# Designing a nanobody against a NIPSNAP domain protein

Our target is a NIPSNAP domain-containing protein from an unclassified Streptomyces.

Target sequence: MITCHLRYEIDPRQVSAFEEYVTGWIPIVNRLGGTHHGCFLPSEGANDIAYALFSFPSLAAYESYREAIRRDAEARGLWQLSEQTGCIRRFDRTFLRPVTGVTGARATA

Starting nanobody, numbered sequentially: QVQLQESGGGLVQAGGSLRLSCTYSGQIFRFSRMGWFRQAPGKERETVATIWSLAGVAQYADAVKGRFTISRDNAKDTVYLEMNSLKPEDTAVYYCASLRIVDYYWSVYNWGQGTQVTVSS

A model of the two together, with the target as the first chain:
Amino acid sequence: MITCHLRYEIDPRQVSAFEEYVTGWIPIVNRLGGTHHGCFLPSEGANDIAYALFSFPSLAAYESYREAIRRDAEARGLWQLSEQTGCIRRFDRTFLRPVTGVTGARATA
Amino acid sequence: QVQLQESGGGLVQAGGSLRLSCTYSGQIFRFSRMGWFRQAPGKERETVATIWSLAGVAQYADAVKGRFTISRDNAKDTVYLEMNSLKPEDTAVYYCASLRIVDYYWSVYNWGQGTQVTVSS
């Protein structure tokens, strides 16, 4: 299991466009073999930093996902939206090993 | 609430053209896409074309690529479907819809009432 952490530097005048962009990735990640963990917009503090998190079973699965999105019509639409609006100024992608077997899991309760 | 009203359906001969219009009123969620769907007798409702709310980027079902064009006019709160080179298999009730993401998947938020398109041979 590998988790992709995306940190976005966005144009604070384009938060609505960025919100459309980042939420549109949720169904794409999920149908192409990933698990999306959520998107987080600026609230208090810096007005131009946002985050997204998603996981894949392996780096090989992530590479297959990357190849698939190059030909995906939904992904192309989101890329065009970001280009037309300029909502993303810069981003960083970091790959992390998630902690599993969490003792705080609501055993369910 | 969002209300959708289709118009422009009718009877047309194969090879002909129609332009469908969908006027919307009320508050559109800014994350929604607009789309045209169709349902032929005895078949499931299927996606025809969708268009993004901000960028205006369009996507089409394979069966209609190159023949149909979706567009929007934000000044008139209207989405269009230009249908050219119509075939008898395009006969269906056509629905305008607004879409949004619910629980990690695209879902229709509102449907229009539908407009009949009939293509005779």

All structures and binding changes here are computed, based on how a structure prediction model rates each variant's interface; none is measured.

## 1. R33S and S53I

We begin with two binder residues: Arg33 in CDR1 forms a salt bridge with the target's Glu74, and Ser53 in CDR2 hydrogen-bonds to its Glu20. With R33S and S53I, predicted affinity decreases, and no reliable pose emerges. Serine cannot supply the charge, nor isoleucine the hydroxyl, so either could be responsible. The starting design remains the incumbent.

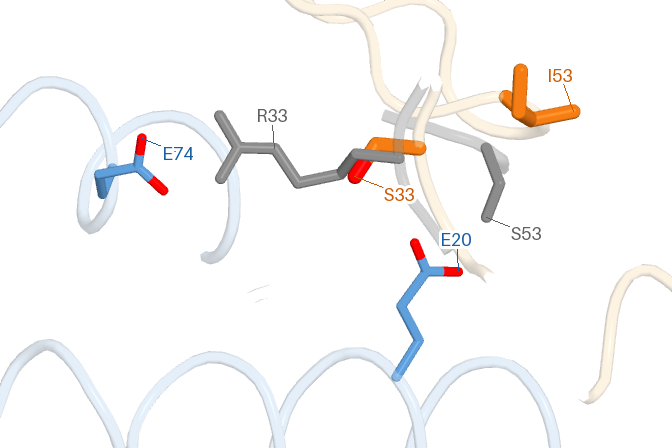
R33S and S53I are overlaid on the earlier pose near target Glu20 and Glu74, with old side chains gray, new ones orange and target residues blue. The close-ups each come from a single predicted structure, whose polar contacts are dashed; the text counts only contacts that most of the models share.

## 2. Y104G

Tyr104, in CDR3, lies against the target's Ile26, Asn30 and His36. Y104G strips away its side chain, and predicted affinity increases. Gly104 makes a backbone hydrogen bond to target Asn30, and the binder's Tyr105 now touches that residue too. Perhaps the loop settles differently, compensating for the missing ring. This is our new incumbent.

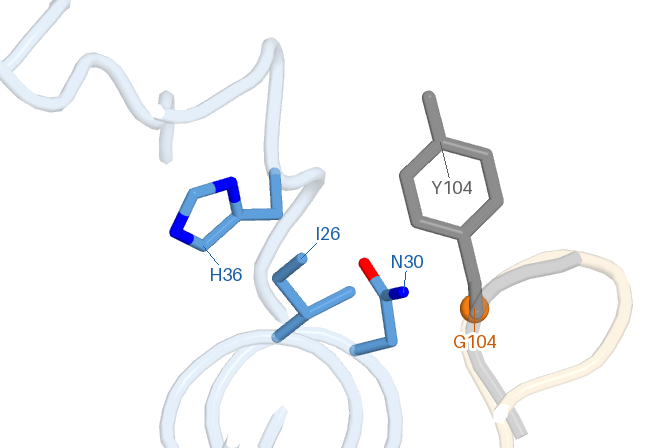
Y104G is shown with target Ile26, Asn30 and His36.

## 3. L54A, Y105H and W106F

Leu54 contacts the target's Ser16, Ala17 and Glu20, Tyr105 its Asn30 and Arg31, and Trp106 its Pro27. Shrink all three with L54A, Y105H and W106F, and predicted affinity decreases sharply, leaving the pose uncertain. Losing packing surface in two loops may be too much, but we cannot separate the mutations. We keep the incumbent.

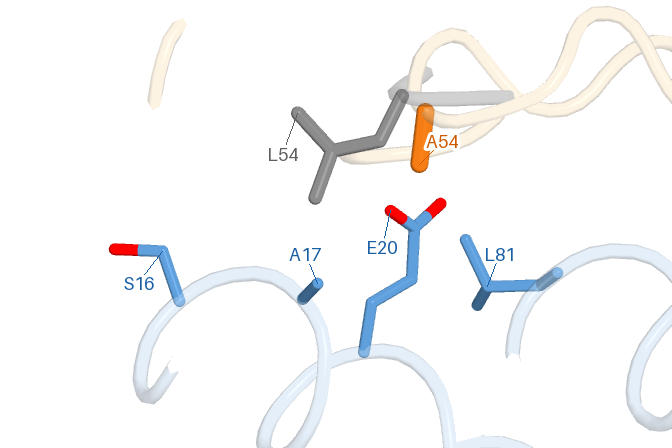
L54A is overlaid on the earlier pose near target Ser16, Ala17, Glu20 and Leu81.

## 4. L54V

Now L54V changes only that leucine, whose backbone also hydrogen-bonds to target Glu20. Predicted affinity increases. Valine retains the bond and the packing against Ser16 and Glu20. The binder's Ala55 gains its own backbone bond to Glu20, and its Trp52 reaches target Leu81, though some contacts go, including binder Arg30's salt bridge to Glu19. A compact branched side chain may seat CDR2 better. We carry L54V forward.

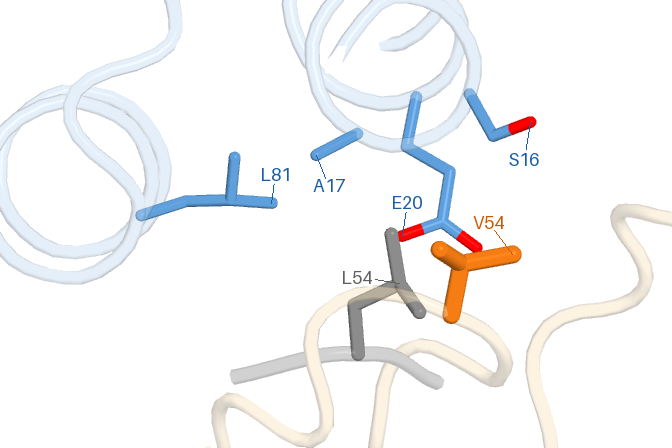
L54V is shown with target Ser16, Ala17, Glu20 and Leu81.

## 5. A55G

Besides bonding to target Glu20, Ala55 rests against the target's Leu81. A55G removes a single methyl group, and predicted affinity decreases steeply, with no dependable pose. Glycine probably costs both the hydrophobic contact and some backbone rigidity. Alanine stays.

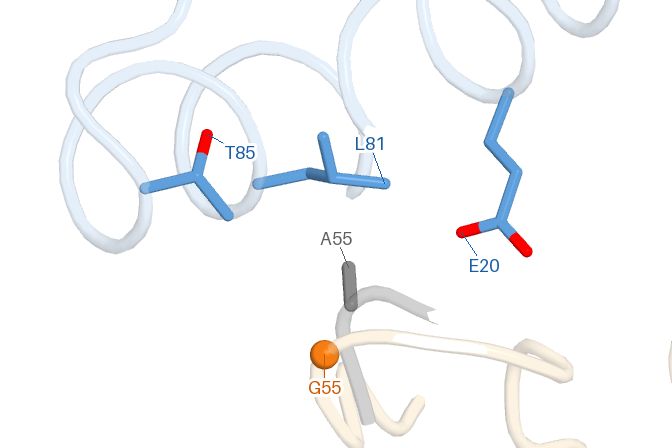
A55G is overlaid on the earlier pose near target Glu20, Leu81 and Thr85.

## 6. R100E

R100E reverses the charge of a CDR3 residue with no consistent target contact. We see a large decrease in predicted affinity, and the model cannot confidently place the binder. The contacts do not explain this; arginine might support the loop's shape. We retain it.

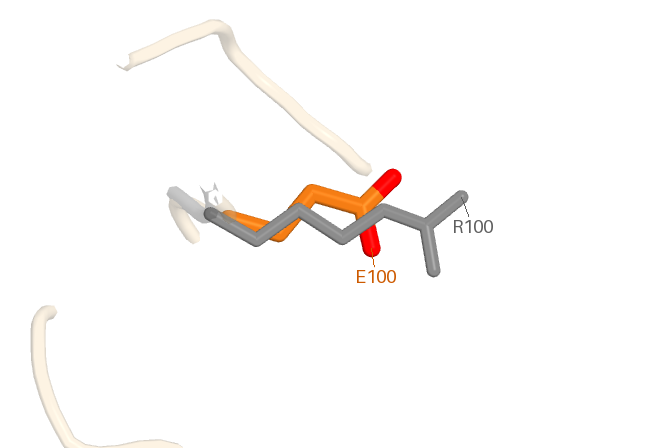
R100E is overlaid on the earlier pose, with no target residue close enough to draw.

## 7. Q59E

Gln59, in CDR2, hydrogen-bonds to the backbone of target Ala73 and touches Glu74. With Q59E, predicted affinity decreases substantially. Glutamate still touches Glu74, but now like charges sit together, and the binder's Trp52 and Val57 lose target Leu81. Repulsion and the missing amide donor are the likely causes. The incumbent stands.

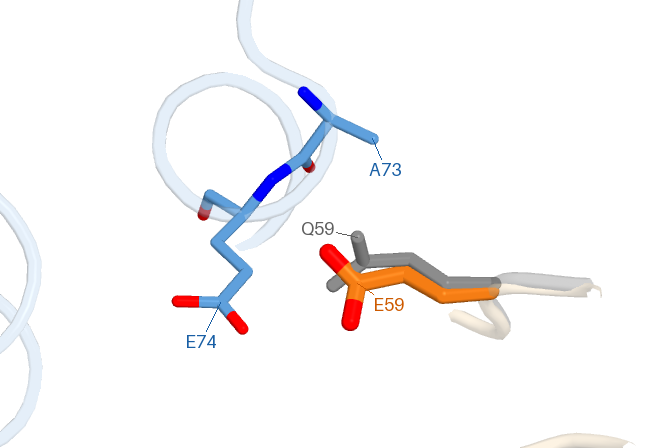
Q59E is shown near target Ala73 and Glu74, with the old binder overlaid on the new pose.

## 8. Y105F

What about the hydroxyl of Tyr105, the residue lying against target Asn30 and Arg31? Y105F removes it, and predicted affinity decreases. Phenylalanine touches the same residues, and binder Arg30 even regains its salt bridge to Glu19, so the contacts offer no clear explanation. We stay with tyrosine.

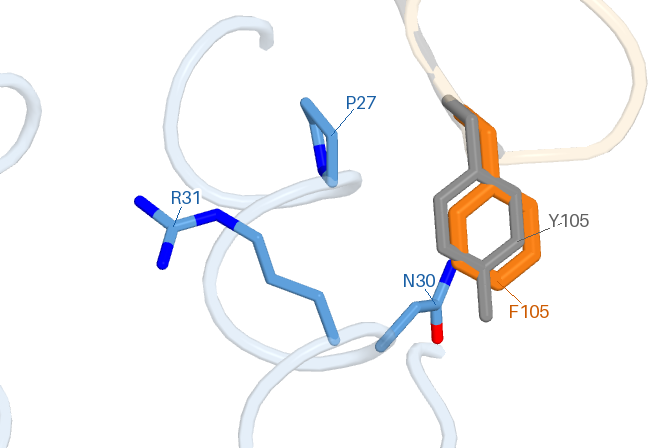
Y105F is shown with target Pro27, Asn30 and Arg31.

## 9. V54P

Val54 touches target Ser16 and Glu20 and bonds to the latter through its backbone. V54P brings a large decrease in predicted affinity and no trustworthy pose. Proline has no backbone NH to donate and restricts the loop's geometry, which probably disrupts the hold on Glu20. Valine remains.

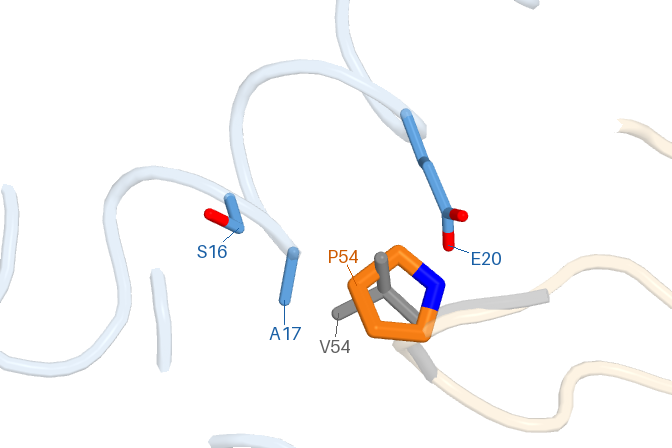
V54P is overlaid on the earlier pose near target Ser16, Ala17 and Glu20.

## 10. R30Y and G104N

The binder's Arg30 currently hydrogen-bonds to target Ser16, and its Gly104 to target Asn30. After R30Y and G104N, predicted affinity is essentially unchanged. Tyr30 finds no lasting partner, while Asn104 leans on the target's Ile26 and Asn30. Either both changes matter little or they cancel. Neither is adopted.

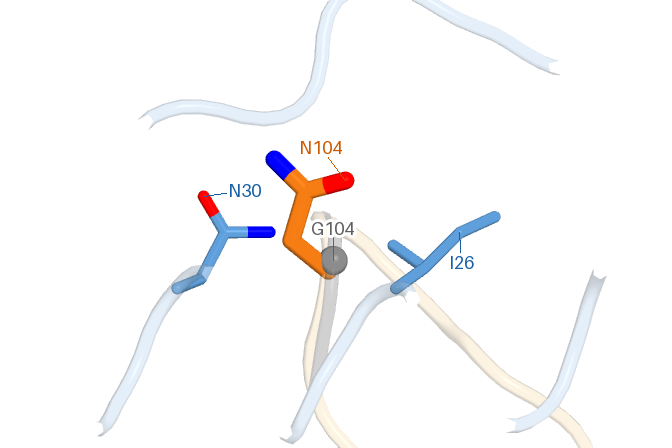
G104N is shown with target Ile26 and Asn30.

## 11. Y105W

Y105W puts a larger ring where Tyr105 meets target Asn30 and Arg31. Predicted affinity decreases markedly. Tryptophan touches those same residues, so its extra bulk buys no new partners, but why the penalty is so large is unclear. The incumbent holds.

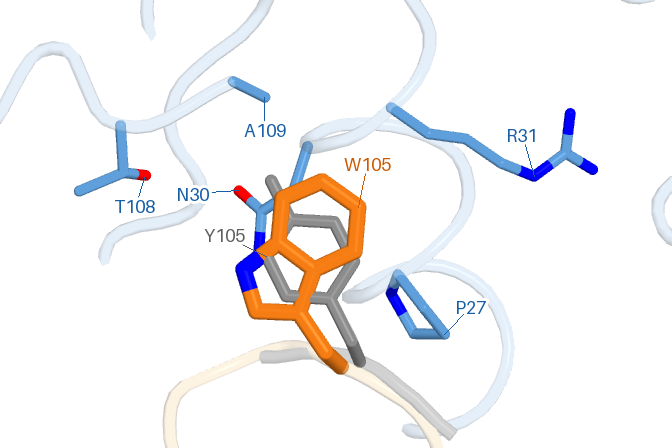
Y105W is shown with target Pro27, Asn30, Arg31, Thr108 and Ala109.

## 12. W52Y and G104Y

Trp52 sits against the target's Glu20, Gly24, Leu78 and Leu81, while Gly104 has its backbone bond to Asn30. Combine W52Y with G104Y, and predicted affinity increases.

Tyr52 trades Gly24 for Gly77 and hydrogen-bonds to the backbone of Leu78. The restored Tyr104 contacts target Pro27, Asn30 and Arg31, with a backbone bond to Arg31. Elsewhere, the binder's CDR1 gains contacts and its Gln59 lets go. Either tyrosine could drive the gain, but the ring at 104 is evidently acceptable in this setting. Both enter the incumbent.

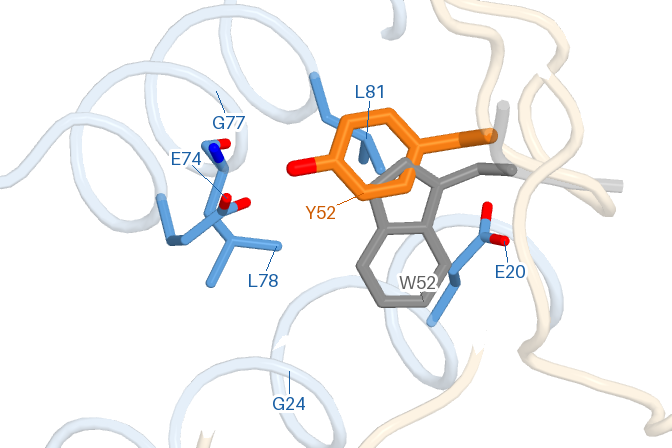
W52Y is shown with target Glu20, Gly24, Glu74, Gly77, Leu78 and Leu81.

## 13. R33P

R33P replaces the arginine that pairs with target Glu74. Predicted affinity decreases greatly, and the pose becomes unreliable. As in trial 1, the salt bridge cannot form, which suggests that it matters, although proline could also distort the backbone. We keep arginine.

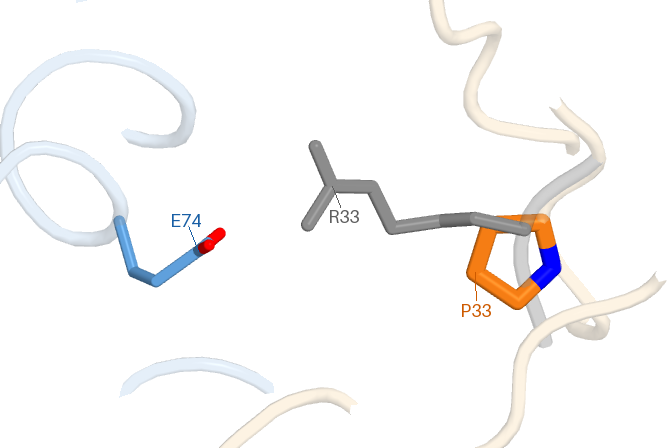
R33P is overlaid on the earlier pose near target Glu74.

## 14. Y52N

Tyr52 spans the target's Glu20, Gly77, Leu78 and Leu81. Y52N substitutes a small amide, and the decrease in predicted affinity is large, with no convincing pose. Tryptophan and tyrosine both offer a broad face to those leucines; asparagine is probably too short and polar. Tyrosine stays.

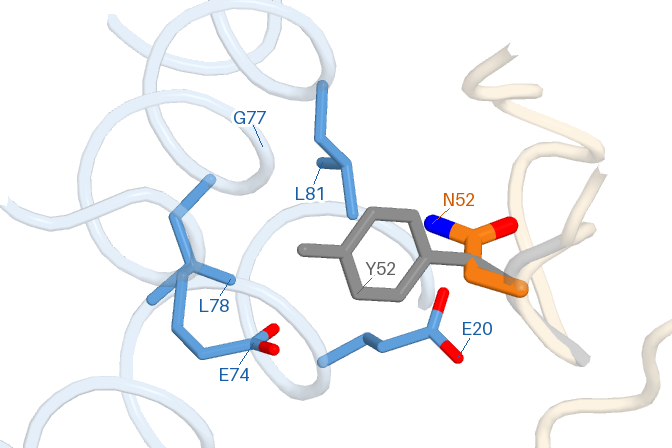
Y52N is overlaid on the earlier pose near target Glu20, Glu74, Gly77, Leu78 and Leu81.

## 15. Y105D and Y109E

The binder's Tyr105 now touches only target Arg31, and its Tyr109 has no persistent contact. With Y105D and Y109E, predicted affinity decreases sharply. Asp105 does form a salt bridge with Arg31, while Glu109 remains unengaged. That bridge apparently cannot offset losing two rings or adding two negative charges. Both mutations are dropped.

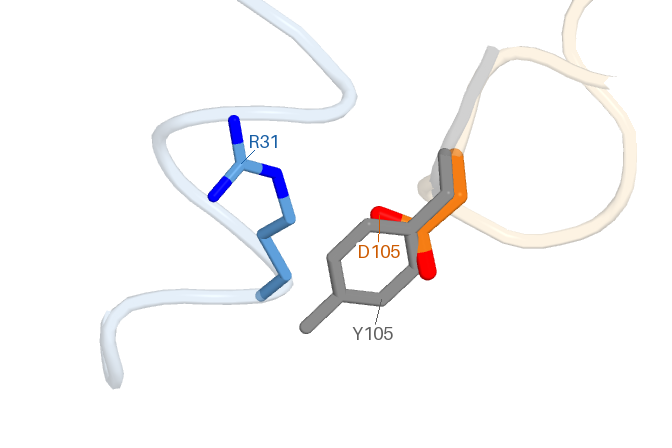
Y105D is shown with target Arg31.

## 16. S53L, I101V and Y105L

Ser53 bonds through its backbone to target Glu20, Ile101 touches Pro27, and Tyr105 touches Arg31. We apply S53L, I101V and Y105L, and predicted affinity increases.

Leu53 preserves the backbone bond, so the serine hydroxyl seems dispensable. Val101 contacts the target's Thr23, Ile26 and Pro27, while Leu105 only grazes Pro27 and Asn30. The binder's Tyr104 reaches Ile26, though its Arg30 loses Glu19. Smaller side chains may let CDR3 fit more snugly, but no single mutation can take the credit. All three are kept.

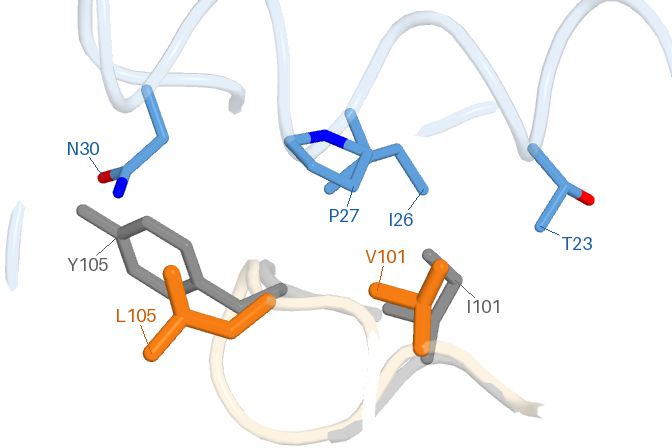
I101V and Y105L are shown near target Thr23, Ile26, Pro27 and Asn30, with the old binder overlaid on the new pose.

## What this target wants

The best design comes from trial 16: QVQLQESGGGLVQAGGSLRLSCTYSGQIFRFSRMGWFRQAPGKERETVATIYLVAGVAQYADAVKGRFTISRDNAKDTVYLEMNSLKPEDTAVYYCASLRVVDYLWSVYNWGQGTQVTVSS

It differs from the start by W52Y, S53L, L54V, I101V and Y105L. Its predicted affinity is far higher, and its mostly helical binding site is modelled with confidence.

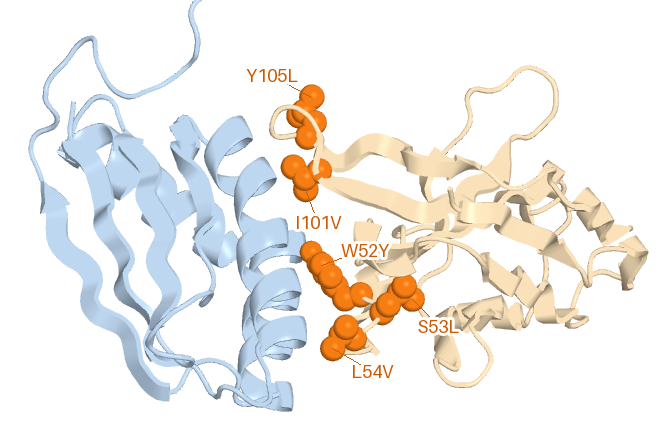
The final complex shows the target in pale blue, the binder in pale orange and the changed side chains as orange spheres.

The predictions favor a CDR2 whose backbone, at positions 53 to 55, hydrogen-bonds to target Glu20. Around it they favor an aromatic residue at 52 against the target's Leu78 and Leu81, a compact valine at 54, and alanine at 55 against Leu81. Binder Val57 adds packing there, and Arg33 supplies a positive partner for target Glu74.

In CDR3, the binder's Val101, Tyr104 and Trp106 provide hydrophobic cover for the target's surface around Ile26 and Pro27. Position 104 accepts several sizes, while 105 is sensitive but need not make much contact.

The predictions argue against proline at binder positions 33 or 54, asparagine at 52, glycine at 55, glutamate at 59 or 100, and phenylalanine or tryptophan at 105. They favor preserving the backbone bonds and the salt bridge to Glu74, with closely fitted hydrophobic side chains around them.